The surface we are covering is a pair of neighbouring features on ribosome biogenesis protein BRX1 homolog: a helical stretch with exposed hydrophobic side chains, and the more polar strands and loops beside it. Our binder is a helical miniprotein of 69 residues. Every structure and binding effect here is computed, not measured.

Here is the target: MAVQRKRKSKMSRKAKVRKLNGENKVENEEEQVTNELTDMPTVSKKRWTNKQRVLIFTSRGITYKGRHLVKDLRNLMPHTKTDVKMDRKSDLLMVNEIAEIKNCNKCVFLVGKKKRDVYMWVSNVPHGPSALFHMEYLNMMDELKFTGNCLTSSRPILSFDENFDTTPHMQLLKELFIQVFGTPNFHPKSQPFVDHVFNFSQRDGKIWFRNYQIVEENGDLVEIGPRFTMTLARILSGSFGGPVLYINPDYKSPNLIRHLQGKKGSTKYVDKQAAITRRRMEKTDKTFATDETDLLFTTSTETKT

And our starting lead: MKKENFKAFLSGIGFLLITRLKEEAENEDELIEKLKIELEKIAMENPGIVSVDVDEILEIIKDVLREYN

Structure prediction before any mutation:
């Protein structure tokens, strides 16, 4: 029983040891730890390092589309971890603690407002930077009647248009997205197969995400979803906090957009209220905190300063 | 873009790059050299903005990392 099996195991180990040289000191340490343990996870100390560990989760009160987008992204990104929904009253800085407990160095946090607006934070934890986006045009993979698909836990190629190389804030976002959306090589939960492309394109002041299957036969791209857009609102120097590095000058909050559209249905009362609001916005245009909803997600750090 | 704002961007990008570059480097000196190379590439890609000393940025990053270790 034990002797004959140990011999055959020993011969396999001896063959490996002989390749690495029986009992030289380096070989001994590697092999002492490890020949039974070469059945260890595909991660070795030298090949996979877990460099991008991403927490992805939501606040309470997020829309159905927001929840479903997280589900789709988690299916496409096997390297992600999740947690319970965060209470809407919680301080955003608490997200940093949750990420550290989960041993994550990146975070994707989706927040809902007024049961219709979806925002996304993407952060490098704990040092920053972090970015806040307004999300629009969410289409889930199961809503889209595309015929393509990708393998479960396969890896993407990341594709960025040339606009991601032209300004410092876009270069920052490119590196952040590479580290968040890219599945690390040799990650234990990933397959060693690359069959889809995550594409990030900037148009009309928005970043457009699309996902495409690579058809093995001819290399054609077939869209499989999900789809969404990200309108950058701001970039912070820290993780969910710190000084503001960038404020997108073209950003308009959903509340502002809906208020301006409401002018078309005017009565005397509506016209008067819209005119009052417009005058306030014009008077405060240079100070730039124009939407109470946006303030709620950043005010725990901003109002104290 | 003003010089102070670009310094802040380079610092932010530097903190992002550390996680990626740590796995390619064998020690801290090699990590800092790889980080310097990457930051200098980014600075050269933005020549109309840049008068920032990358070595100054590297010292800021080192100091922050030491405070939290």
């Amino acid at each position: 029983m034990a002797v004959q099996r140990k011999r055959k195991s020993k011969m396999s180990r001896k063959a490996k040891v002989r390749k690495l040289n029986g009992e030289n000191k380096v070989e001994n340490e590697e092999e002492q730890v490890t020949n039974e343990l070469t059945d260890m996870p595909t991660v070795s100390k030298k090949r996979w390092t877990n460099k991008q560990r991403v927490l992805i989760f939501t606040s309470r009160g997020i829309t159905y589309k927001g929840r479903h987008l997280v589900k789709d992204l988690r299916n496409l990104m096997p390297h992600t971890k999740t947690d319970v929904k965060m209470d809407r009253k919680s301080d955003l800085l608490m997200v940093n603690e949750i990420a550290e407990i989960k041993n994550c160095n990146k975070c994707v946090f989706l927040v809902g407002k007024k049961k219709r607006d979806v925002y996304m934070w993407v952060s490098n934890v704990p040092h920053g930077p972090s970015a806040l986006f307004h999300m629009e045009y969410l289409n889930m993979m199961d809503e889209l009647k595309f015929t393509g698909n990708c393998l479960t836990s396969s890896r993407p190629i990341l594709s960025f248009d040339e606009n991601f190389d032209t300004t410092p804030h876009m270069q920052l976002l490119k590196e952040l997205f590479i580290q968040v959306f890219g599945t690390p090589n040799f990650h234990p939960k990933s397959q060693p197969f690359v069959d889809h492309v995550f594409n990030f394109s900037q148009r009309d002041g928005k970043i457009w995400f699309r996902n495409y299957q690579i058809v093995e036969e001819n290399g054609d791209l077939v869209e499989i979803g999900p789809r969404f857009t990200m309108t950058l609102a701001r970039i912070l120097s820290g993780s969910f906090g710190g000084p503001v590095l960038y404020i997108n000058p073209d950003y308009k909050s959903p509340n502002l957009i809906r208020h301006l559209q409401g002018k078309k249905g005017s009565t005397k009362y509506v016209d008067k209220q819209a005119a009052i609001t417009r005058r306030r916005m014009e008077k405060t245009d240079k100070t730039f905190a124009t939407d109470e909803t946006d303030l709620l997600f950043t005010t725990s750090t901003e109002t104290k300063t | 873009m003003k010089k102070e704002n670009f310094k802040a961007f380079l610092s932010g990008i530097g903190f992002l790059l550390i996680t990626r570059l740590k796995e390619e480097a064998e020690n801290e000196d090699e990590l800092i050299e790889k980080l310097k190379i990457e930051l200098e590439k980014i600075a050269m890609e933005n020549p109309g903005i840049v008068s920032v000393d990358v070595d100054e940025i590297l010292e800021i990053i080192k100091d922050v990392l030491r405070e939290y270790n």

The binder's first helix lays Phe9, Ile13 and Leu16 against target Leu172, while its Arg20 forms a salt bridge with target Glu175.

We begin with Phe6Leu+Leu16Val+Thr19Ile, and the predicted outcome against the current lead is a large loss. No reliable pose emerges. Binder Leu16 had nestled among target Pro129, Leu172 and Leu176; a shorter valine may underfill that site, though the other edits could contribute.

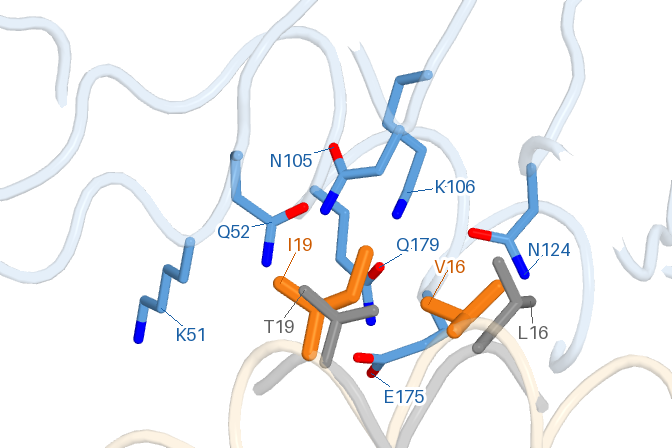
Leu16Val and Thr19Ile near target Lys106, Asn124 and Gln179, with old side chains gray, new ones orange and target residues blue. These views use one predicted model apiece and draw its polar contacts as dashes; the text counts only contacts that most of the models share.

Thr19His+Tyr68Gln on the target: a probable wash, by prediction. Binder Thr19 only grazed the surface, whereas histidine hydrogen-bonds to target Asn105, Lys106 and Asn124. On the third helix, Gln68 keeps tyrosine's contact with target His127. The pose shifts, and the new bonds bring no evident benefit.

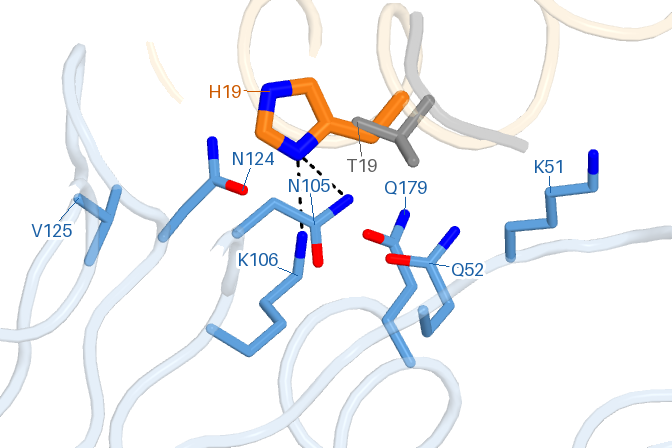
Thr19His beside target Asn105, Lys106 and Asn124.

In mutant Leu17Asp+Glu45Leu, predicted binding is greatly diminished, with no trustworthy pose. Binder Leu17 lay against target Glu175, where aspartate would plausibly be repelled. On the second helix, leucine cannot reproduce Glu45's hydrogen bond to target Gln171. Either could matter.

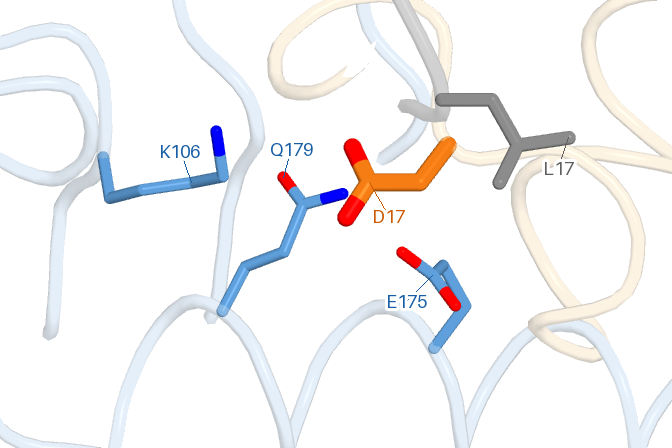
Leu17Asp near target Lys106, Glu175 and Gln179.

For Met1Phe+Phe6Val, computed affinity falls relative to the current lead. Both original residues, near the binder's amino terminus, rested on target Pro168, and neither replacement keeps a steady contact. Uncovering that nonpolar ring may be the cost.

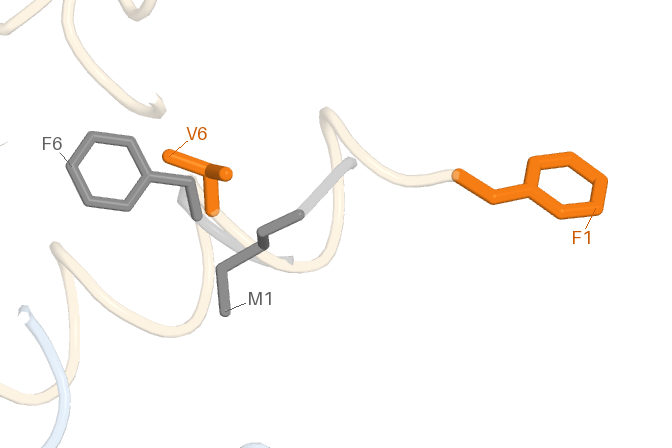
Met1Phe and Phe6Val, with the old binder laid onto the new pose.

With Ala8Glu+Leu16His+Glu23Ser, modelled binding appears sharply diminished, and the binder cannot be placed confidently. Histidine brings polarity to Leu16's largely hydrophobic site, a likely problem. But serine may also forfeit Glu23's hydrogen bond to the backbone of target Lys51, and Glu8 adds charge near target Leu245.

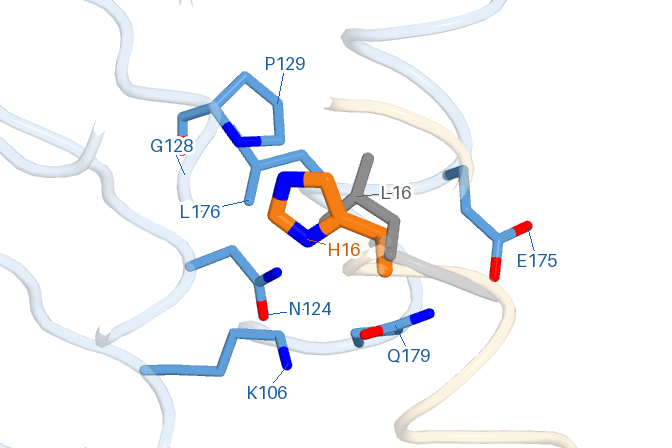
Leu16His among target Pro129, Leu176 and Gln179.

The predicted grip of Phe6Leu+Glu23Gln+Lys34Tyr tightens, and this becomes the current lead. The contacts do not explain why. Binder Leu6 only brushes target Pro168, Gln23 gives up the bond to target Lys51, and position 34 makes no steady contact before or after.

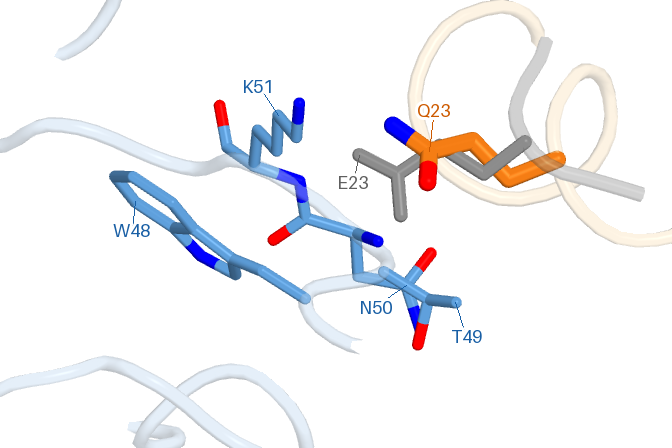
Glu23Gln beside target Thr49, Asn50 and Lys51.

For Thr19Ser+Glu45Ser, the computed outcome against that new lead is a gain, and we carry both forward. Binder Thr19 had come to rest on target Gln52; serine makes a backbone hydrogen bond there and also bonds to target Lys106 and Gln179. Binder Ser45 keeps the bond to target Gln171 and adds contact with target Thr167. Small hydroxyl groups seem to fit these polar edges, though we cannot divide the credit.

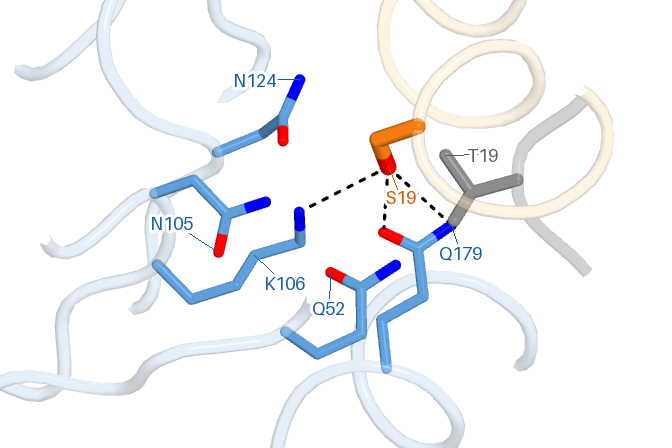
Thr19Ser among target Gln52, Lys106 and Gln179.

Phe15Met+Tyr68Arg on the target: a large predicted impairment. Both replacements still touch target His127, but the pose moves and binder Ser19 loses its bond to target Gln179. Perhaps two flexible chains brace the histidine less well than two aromatic rings.

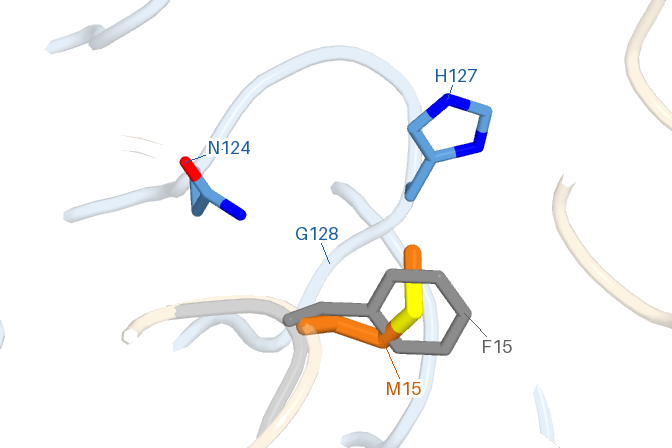
Phe15Met beside target Asn124, His127 and Gly128.

In mutant Phe9Lys+Leu16Phe+Glu26Arg, expected binding is severely diminished, leaving no dependable pose. Binder Phe9 covered target Pro168, His169, Leu172 and Leu245, a patch ill suited to lysine's charge. Phenylalanine may also crowd the Leu16 site, while Glu26, in a binder loop, had no steady contact to lose.

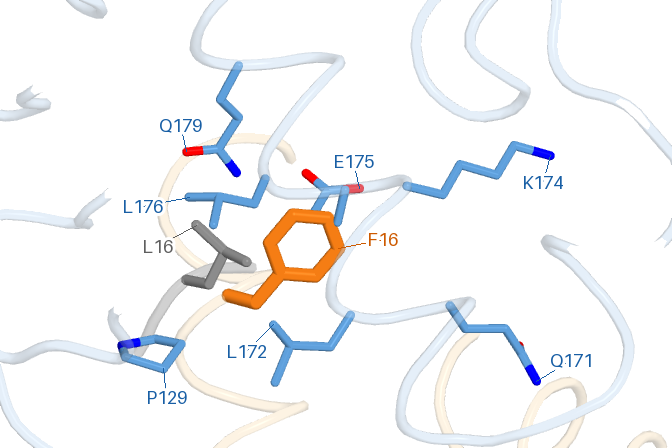
Leu16Phe among target Pro129, Leu172 and Leu176.

For Phe15Tyr+Glu30Tyr+Ser45Ile, predicted affinity falls. In a shifted pose, binder Ile45 touches target Thr166 and Gln171 but lacks serine's hydrogen bond, a possible cause. Binder Tyr15 stays on target His127 without the backbone bond to target Asn124, and position 30 remains off the interface.

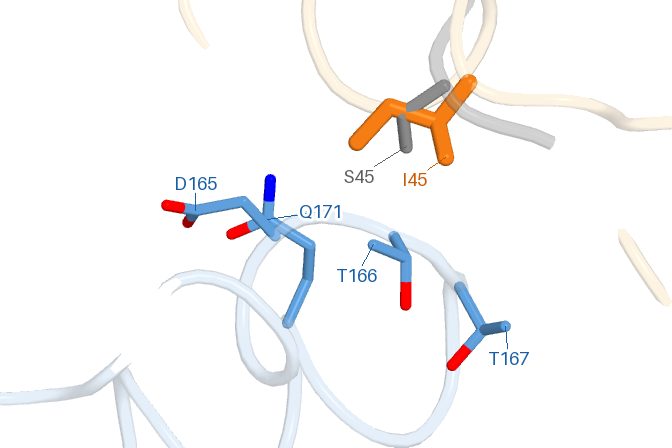
Ser45Ile near target Thr166, Thr167 and Gln171.

With Glu24Tyr+Tyr68Arg, modelled binding appears much diminished. Binder position 24, previously free, now just skims target Val17 and Leu20. The pose shifts, and Arg68 scarcely reaches target His127, where tyrosine had packed.

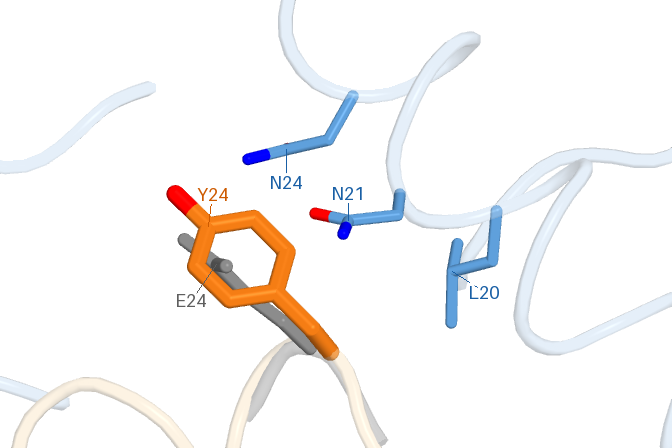
Glu24Tyr near target Leu20, Asn21 and Asn24.

The computed grip of Asn5Gln+Tyr68Arg loosens greatly. Binder position 5 has no steady contact either way, and Arg68 again only grazes target His127 as the pose moves. Arginine has not been tested alone, but three large losses with different partners point toward it.

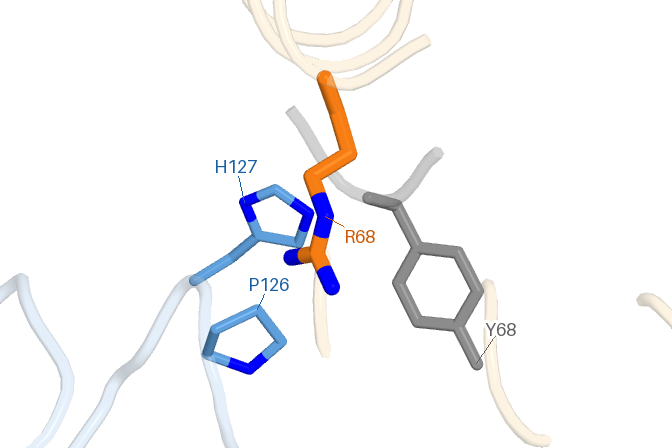
Tyr68Arg beside target Pro126 and His127.

For Leu16Ile+Glu24Tyr, the predicted outcome is a wash, so the current lead stays. Despite a shifted pose, isoleucine keeps nearly all of leucine's contacts, suggesting that a similarly sized aliphatic chain will serve. Binder Tyr24 now lies against target Met40 and Val43, with no net benefit apparent.

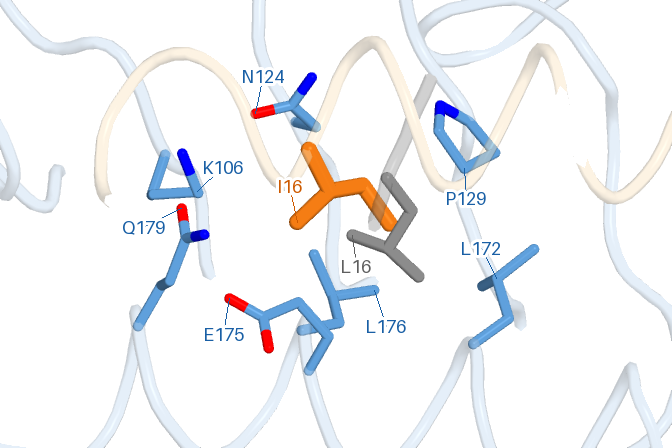
Leu16Ile among target Pro129, Leu172 and Leu176.

Ala8Gln+Gln23Tyr on the target: a predicted improvement, and we keep both. Binder Gln8, like alanine, hardly touches target Leu245, while position 23 trades target Lys51 for Asn50. A broad ring may sit better on that loop, although neither edit is isolated.

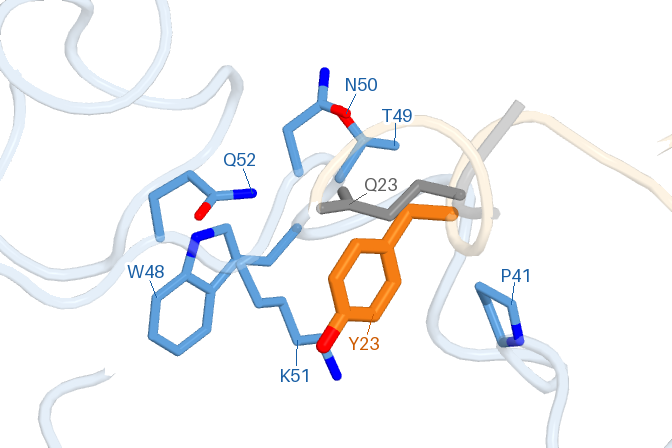
Gln23Tyr beside target Trp48, Asn50 and Lys51.

That gives our best design, Phe6Leu+Ala8Gln+Thr19Ser+Glu23Tyr+Lys34Tyr+Glu45Ser relative to the start. It is predicted to bind far better, with a confidently modelled interface.

Its sequence is: MKKENLKQFLSGIGFLLISRLKYEAENEDELIEYLKIELEKIAMSNPGIVSVDVDEILEIIKDVLREYN

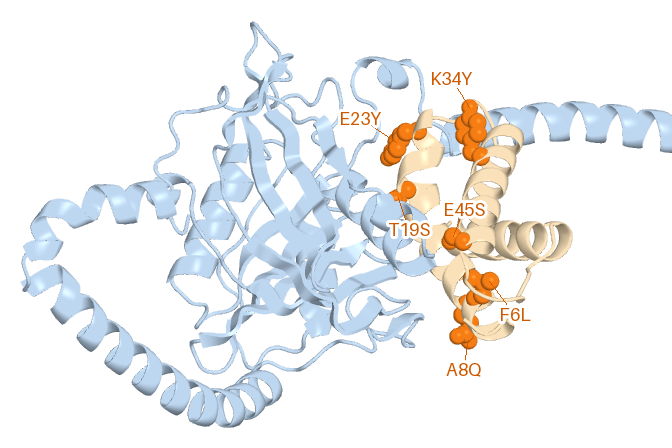
The final complex, with the target pale blue, the binder pale orange and side chains that differ from the start as orange spheres.

So what does this target want? The predictions favor a hydrophobic first-helix face, with Phe9, Ile13 and leucine or isoleucine at 16 around target Leu172, and binder Leu17 and Arg20 against target Glu175. At the edges, they favor serines at binder positions 19 and 45 for hydrogen bonding, and possibly tyrosine at 23. They also favor nonpolar cover for target Pro168, and binder Phe15 and Tyr68 against target His127, though glutamine at 68 seems tolerated.

The clearest predicted warning is arginine at 68. More tentatively, since the edits came in groups, the predictions disfavor charge at binder position 9, acid at 17, smaller or ring-bearing side chains at 16, and hydrophobic replacements at 45.